# A nanobody against an ArsR-type helix-turn-helix protein

The target is a bacterial HTH ArsR-type domain-containing protein, and the sequence here may represent just one domain of it.

Target sequence: MVNYQTAVLDRTFAALADPTRRALLARLDEEEGLTVSELARPFPVSLPAIMKHLDVLSDAGLIERTKTGRTVTCQLKAAPMEQAMNWLARYERYWTEQLDRLAAFLEEDSWQANPASPSSGASKRRRRSSSRPGRSRKK

Starting nanobody (VHH): QVQLVESGGGLVQAGGSLRLSCAASGSTGFYLREGWYRQAPGKQRELVAAIGLFGGIKYADSVKGRFTLSRDNAKNTVYLQMNSLKPEDTAVYYCNVRNDEDYWGQGTQVTVSS

Backbone model:
């Protein structure tokens, strides 16, 4: 059984694994509704090579090409990129939680250990560093 | 299904500042583009500022250096800080977000008196 979501994700990452295709996507992000000719113009590769890249992007669902008369325009599509970002975010959330737990643990130790003045016989308590707050890695 | 709630418009004297905000609800907040457009009486709706998919921000030439677009991802809210306002900035300002469709707010009036 082919998992449709897995197949879409695989095609998305494969399509993104090329610097020309990423540059094409960036250009479409900057300007809406470029024709294929307009989109290709600043690239130092042949039009057929650009067309092949656009085929890969279209097969991944990252762009849509629309024909009106003799003109073909390209526009970005959100869904496959959103799925890729959601997949990556699972791992980012995991690491953010681990780092927040570490920061909270270190802050518990710091309230015991590091007064700004020597308030106890444990001289290691002065010093530093209540300055280790958990970094906000939240989105 | 995406709902946009705009706020922050109003009347201000030339040289003053306003901050518009647009809170989006009803989706995950993943957009190809989000930002602000404006329409003055008798004129076409025009782009003011927008954030693209890759985080680049585009400003209309007429507002560059005076307006700043920013986003709070946690609140799914986009802000337009408008400084050094001029009477020609008077318009209805519309929040826009786009994924596979365009979504528009109801518009908020900004009036700059001289």

The target site combines an acidic stretch, D29 to E32, with a mostly helical stretch, L76 to N86, where nonpolar side chains lie among the charges of K77 and E82. All structures and binding effects described here are computed, not measured.

Numbering runs sequentially along each chain and follows no antibody scheme. Swaps are always in the binder, whose binding loops are CDR1, CDR2 and CDR3. Each candidate is built from and compared with the reference, the best design so far, which is initially the starting nanobody.

## The charged contacts and their neighbours

In what direction, if any, would L32→I + R33→D + R98→Q move binding to the target?

Result: Downward, by prediction. In the reference, binder L32 rests against target L76, K77 and A78, while both arginines form salt bridges with target E32. The candidate has no reliable pose, plausibly because it removes both positive charges and puts an acid near E32.

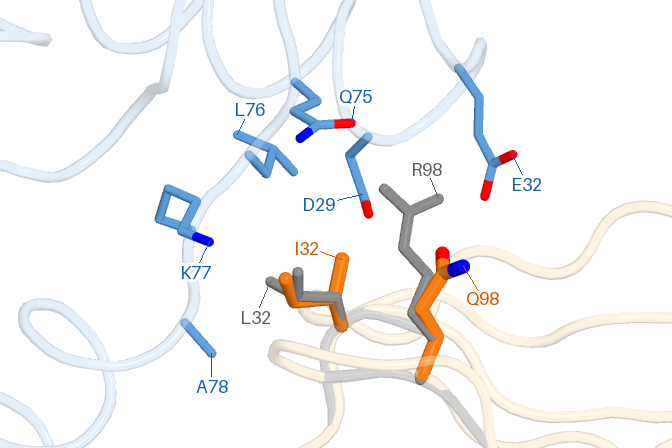
L32→I and R98→Q are overlaid on the reference pose, with old side chains gray, new ones orange and target residues, including E32 and L76, blue. These views use one predicted model apiece and draw its polar contacts as dashes; the discussion ignores those that don't recur across predictions.

How does G52→H + N99→T look for binding?

Result: Unremarkable, with predicted binding about the same. Where glycine only grazes target D29, H52 in CDR2 hydrogen-bonds to its backbone and packs against D29 and E30. Binder K58 gains a salt bridge with target E30, while binder position 99 stays peripheral. The extra contacts bring no clear benefit, and neither swap is kept.

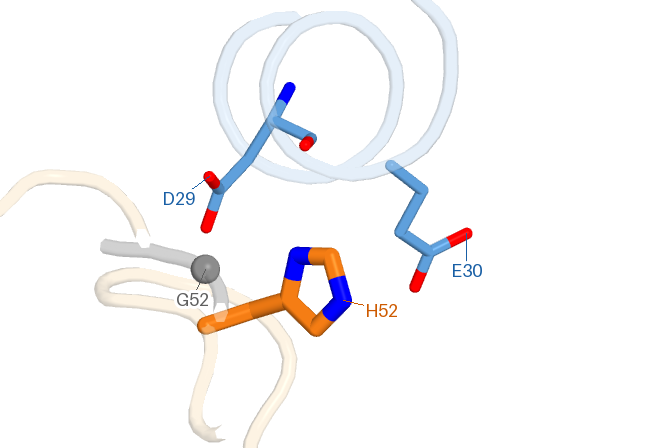
G52→H is shown beside target D29 and E30.

Does F30→R + R33→K + D100→I render the binder less effective at binding the target?

Result: Yes, it is predicted to be less effective. Binder F30 normally covers target A78, M81, E82 and M85, R33 pairs with target E32, and D100 with target K77. No dependable pose emerges. Placing a charge on a largely nonpolar patch and removing K77's partner could both hurt.

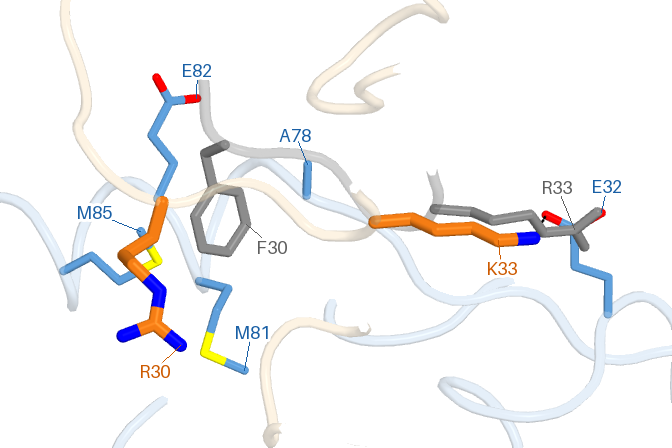
F30→R and R33→K appear with target E32, A78, M81, E82 and M85.

Does L32→A + K58→R + N99→G leave the binder's affinity intact?

Result: Yes, predicted affinity is roughly intact, and the reference stands. The small A32 keeps only target L76 of leucine's partners, while R58 and G99 remain marginal. The pose shifts: binder D100 loses its salt bridge to target K77, but Y37 gains a hydrogen bond to target E32 and L53 reaches target A78. Gains may offset losses.

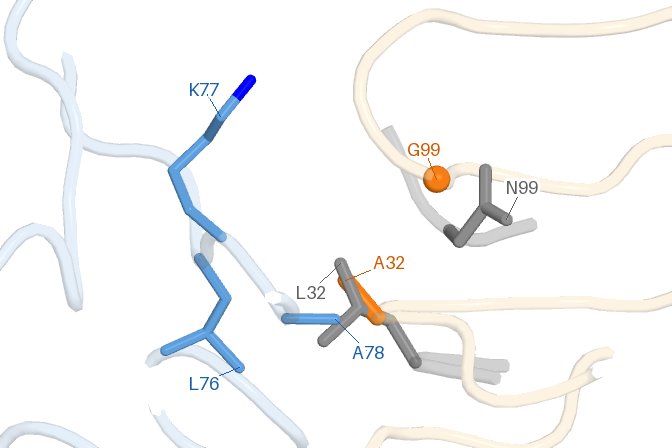
L32→A and N99→G are drawn with target L76, K77 and A78.

## The nonpolar side chains of CDR1 and CDR2

Which way, if any, would G29→L + L53→F + N99→R + D100→N move binding?

Result: Downward in the prediction, with no convincing placement. In the reference, binder L53 touches target M81, and G29 and N99 contribute little contact. Neutralizing D100 and adding arginine next door may make CDR3 a poorer match for target K77, though no swap is isolated.

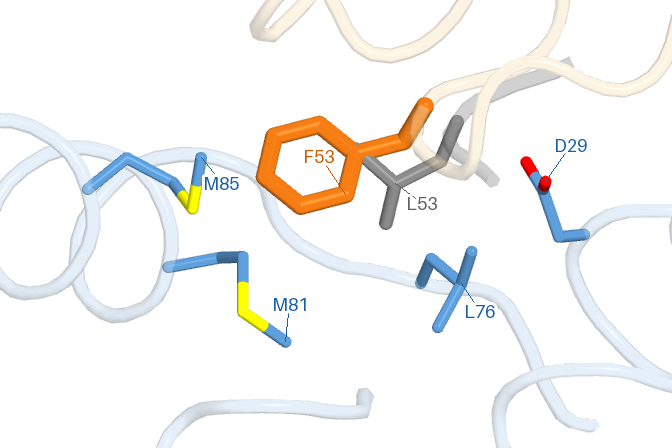
L53→F is shown among target D29, L76, M81 and M85.

How does G29→T + F30→L + F54→L + R98→K look for binding?

Result: Poor; predicted binding deteriorates. The swaps remove two rings together, F30 from the target helix around M81 and F54 from target L25, A26 and D29, and alter a partner of target E32. Without a trustworthy new pose, the contacts cannot say which change matters.

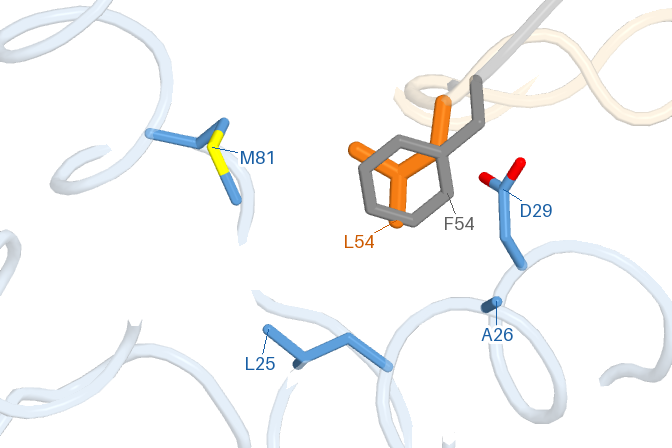
F54→L appears beside target L25, A26, D29 and M81.

Does F30→I + D100→P make the binder less effective?

Result: Yes, binding is expected to weaken, and the pose is uncertain. Proline cannot reproduce binder D100's salt bridge to target K77 or its hydrogen bond to the A78 backbone, and may bend CDR3. Isoleucine may also fit the target helix differently from F30.

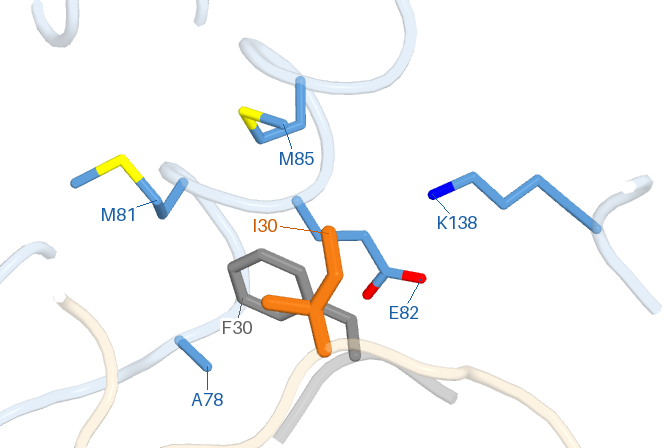
F30→I is drawn with target A78, M81, E82 and M85.

Does L53→Q + F54→M leave affinity intact?

Result: No, predicted affinity drops. Both original CDR2 residues make backbone hydrogen bonds with target D29, and L53 also lies against target M81. The candidate cannot be placed reliably. Polar glutamine may suit that methionine poorly, but the two swaps are not separated.

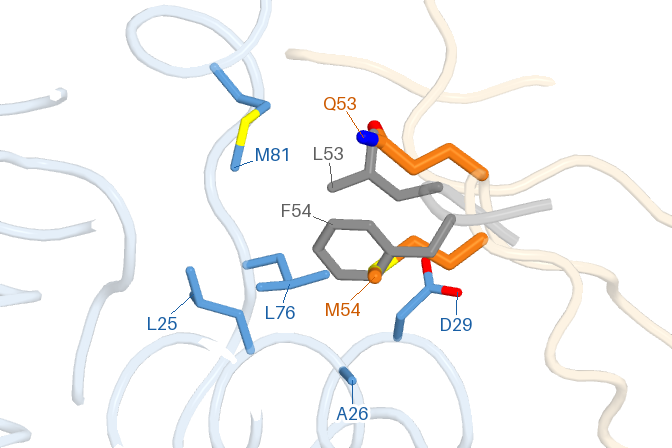
L53→Q and F54→M are shown with target L25, A26, D29, L76 and M81.

In what direction, if any, would T28→K + F30→H + L32→Y + F54→I shift binding?

Result: Downward, as computed. Binder T28 originally hydrogen-bonds to target E82, while the other three provide nonpolar packing. The new contacts are unresolved, but reshaping so much packing while adding polar groups may spoil the fit.

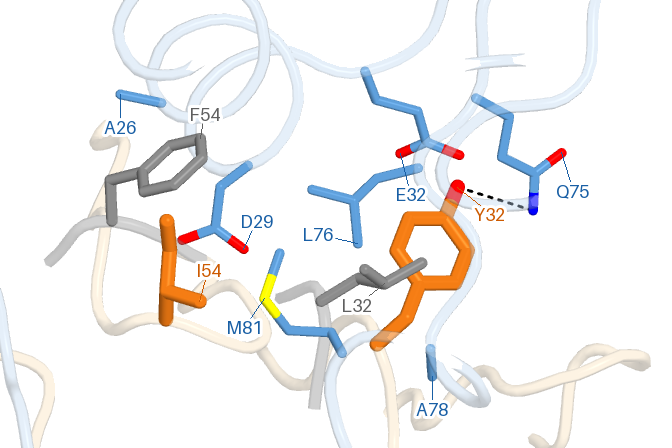
L32→Y and F54→I appear with target residues including A26, D29, L76 and A78.

How does F30→V + L53→F look for binding?

Result: Unremarkable; modelled binding hardly changes, so neither swap is carried forward. V30 retains only target E82 of phenylalanine's partners, while F53 preserves leucine's contacts with target D29 and M81. A new salt bridge from binder K58 to target E31 may compensate for the lost packing.

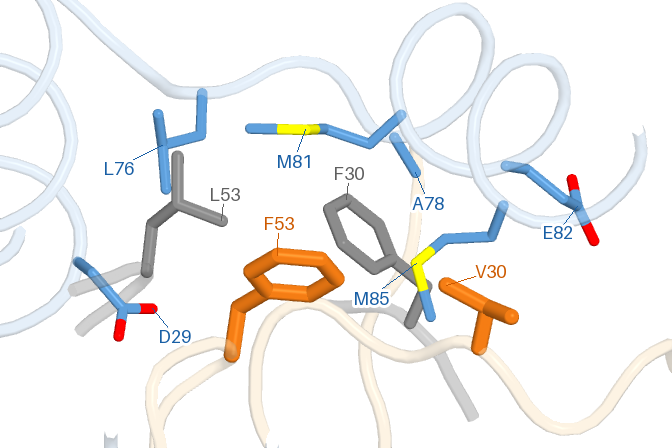
F30→V and L53→F are drawn with target residues including D29, M81 and E82.

Does L32→F + G52→Q render the binder less effective?

Result: Yes, less effective in the prediction, with no settled pose. Both swaps add bulk, one where binder L32 meets target L76 to A78, the other where G52 skims target D29. Since position 52 has already accommodated histidine, crowding by F32 is a reasonable but unproven explanation.

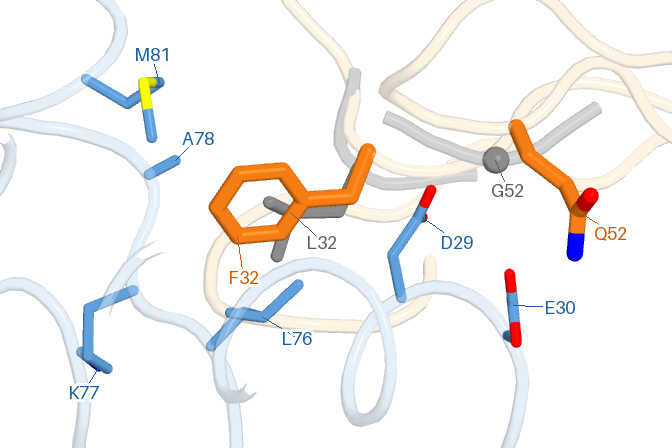
L32→F and G52→Q are shown with target residues including D29, E30, L76 and A78.

## The loops around the target's acidic stretch

Does affinity remain intact after L53→F + R98→G?

Result: No, computed affinity falls, and the binding arrangement is unclear. Glycine removes binder R98's salt bridge with target E32 and may loosen CDR3. F53 is tolerated near target M81 when paired with V30, so suspicion leans toward glycine, although F53 might fit less well alongside the larger F30.

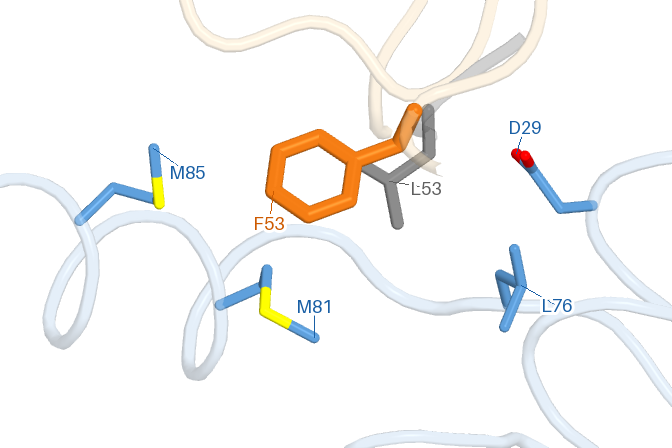
L53→F appears with target D29, L76, M81 and M85.

In what direction, if any, would G29→T + G52→H + F54→M + G56→A move binding?

Result: Upward, by prediction, and this candidate becomes the reference. H52 adds a hydrogen bond to the backbone of target D29. M54 keeps the D29 contacts but gives up target L25 and A26, while T29 and A56 make no steady contact. Elsewhere, binder K58 hydrogen-bonds to the backbone of target E30, D100 packs against target A78, and R98 loses its salt bridge. H52 and M54 have each appeared without a gain, so the combination may be what counts.

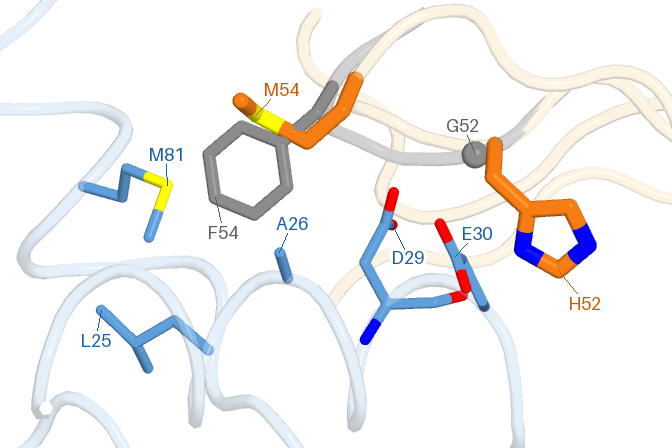
G52→H and F54→M are drawn with target L25, A26, D29, E30 and M81.

How does L32→S + L53→F + K58→R look for binding?

Result: Very poor; predicted binding deteriorates sharply, and no credible pose remains. Small, polar serine probably forfeits binder L32's packing on target L76 and A78. The other swaps could disturb the hydrogen bonds from L53 and K58 to target D29 and E30.

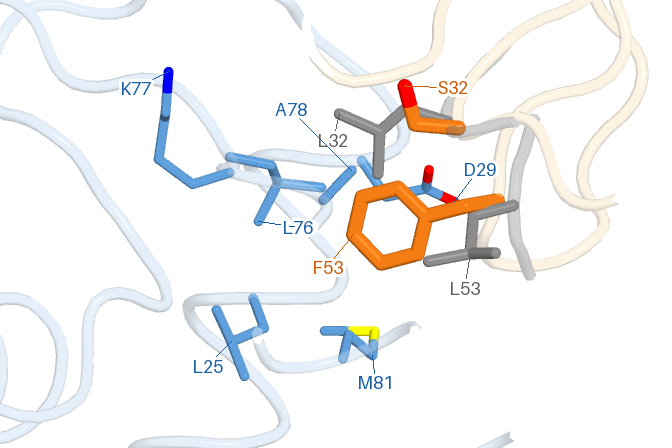
L32→S and L53→F are overlaid on the reference pose near target D29, L76, A78 and M81.

## The target helix and the flanking strands

Does T28→R + F30→L + N99→T render the binder less effective?

Result: No, it is predicted to be more effective, and all three swaps enter the reference. R28 replaces a hydrogen bond to target E82 with a salt bridge. L30 covers the same helical patch as phenylalanine and adds a backbone hydrogen bond to E82. Binder T29 now hydrogen-bonds to target E82 and N86, while T99 stays peripheral. A richer polar network around CDR1 probably helps, though T29 and L30 also occur together in an earlier, weaker candidate, so context seems to matter.

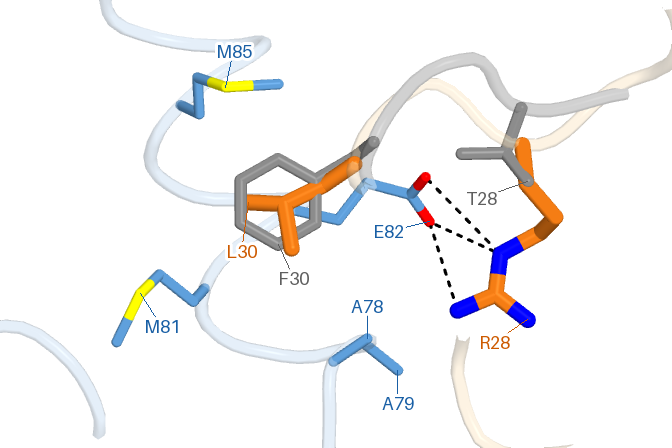
T28→R and F30→L are shown with target A78, A79, M81, E82 and M85.

Does R33→N + R98→L leave the binder's affinity intact?

Result: No, predicted affinity drops steeply. In the reference, binder R33 packs against target E32 and forms a salt bridge with it, while R98 hydrogen-bonds to target Q75. The candidate lacks a reliable pose. Short, neutral asparagine cannot replace that salt bridge, which is a likely cost, and leucine's side chain cannot hydrogen-bond.

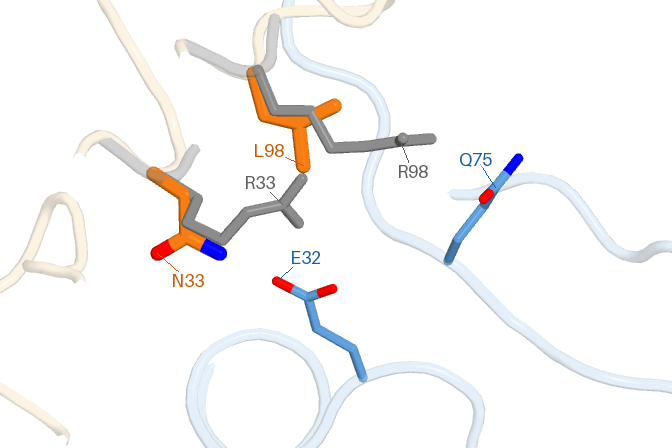
R33→N and R98→L are overlaid on the reference pose beside target E32 and Q75.

Which way, if any, would L30→M + R33→Y + L53→Y move binding?

Result: Far downward in the prediction, with the new contacts undetermined. Tyrosine at 33 removes the charge facing target E32. The other swaps may unsettle L30's fit on the target helix and L53's backbone bond to target D29, so the blame cannot be assigned to one position.

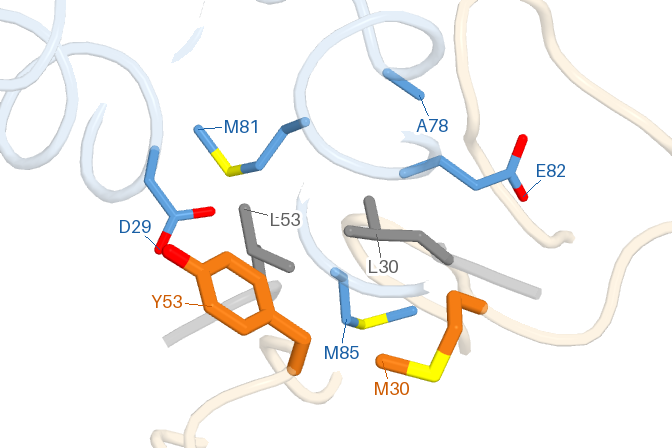
L30→M and L53→Y are overlaid on the reference pose with target D29, A78, M81, E82 and M85.

How does E34→M + R98→K look for binding?

Result: Promising: predicted binding improves, and both swaps are kept. Binder position 34 has no steady target contact before or after, and K98 gives up arginine's hydrogen bond to target Q75, so the contacts do not explain the gain. Removing a negative charge from a binder facing an acidic site is one possibility.

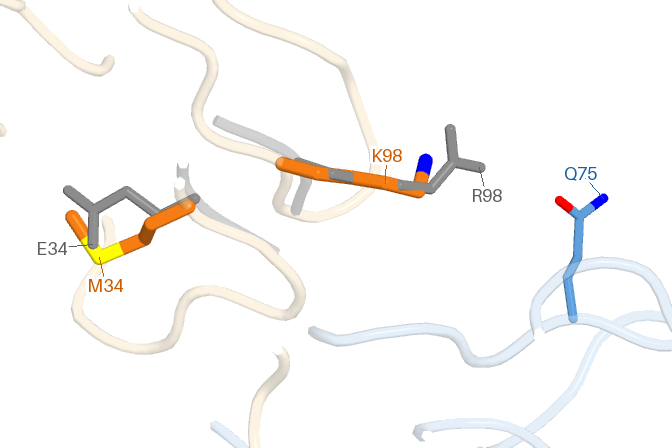
E34→M and R98→K are drawn with target Q75.

## The whole interface

This last reference is the best design overall. It carries T28→R + G29→T + F30→L + E34→M + G52→H + F54→M + G56→A + R98→K + N99→T. Its predicted binding is far better than the starting nanobody's, and its interface is modelled with moderate confidence.

Final sequence: QVQLVESGGGLVQAGGSLRLSCAASGSRTLYLRMGWYRQAPGKQRELVAAIHLMGAIKYADSVKGRFTLSRDNAKNTVYLQMNSLKPEDTAVYYCNVKTDEDYWGQGTQVTVSS

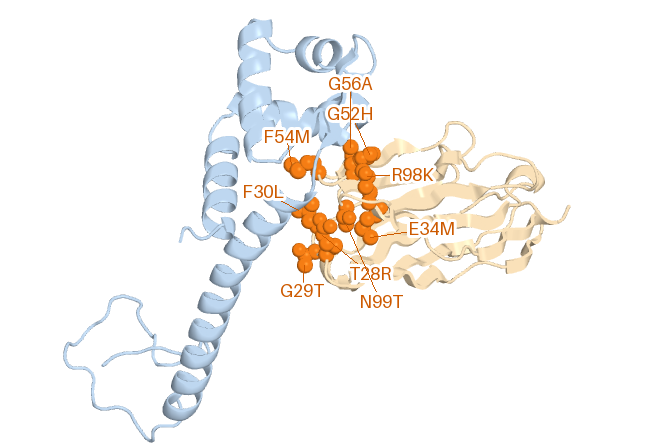
The final complex shows the target in pale blue and the binder in pale orange, with side chains that differ from the start as orange spheres.

The predictions favor a binder that meets the target's charges while covering the nonpolar surface between them. In CDR1, that means a positive residue at 28 and a hydrogen-bonding one at 29 for target E82, leucines at 30 and 32 for the surface around target L76, A78, M81 and M85, and arginine at 33 for target E32. In CDR2, H52, L53, M54 and K58 hold target D29 and E30 through hydrogen bonds involving backbone atoms, and position 54 needs no aromatic ring. In CDR3, an acid at 100 complements target K77.

The predictions disfavor replacing binder R33 or D100, or putting an aromatic or polar residue at 32. Every candidate that does so fares worse, although always with other swaps present. Leucine is likewise the safer choice at 53. Added contacts alone do not guarantee better predicted binding, and each swap needs judging together with those that accompany it.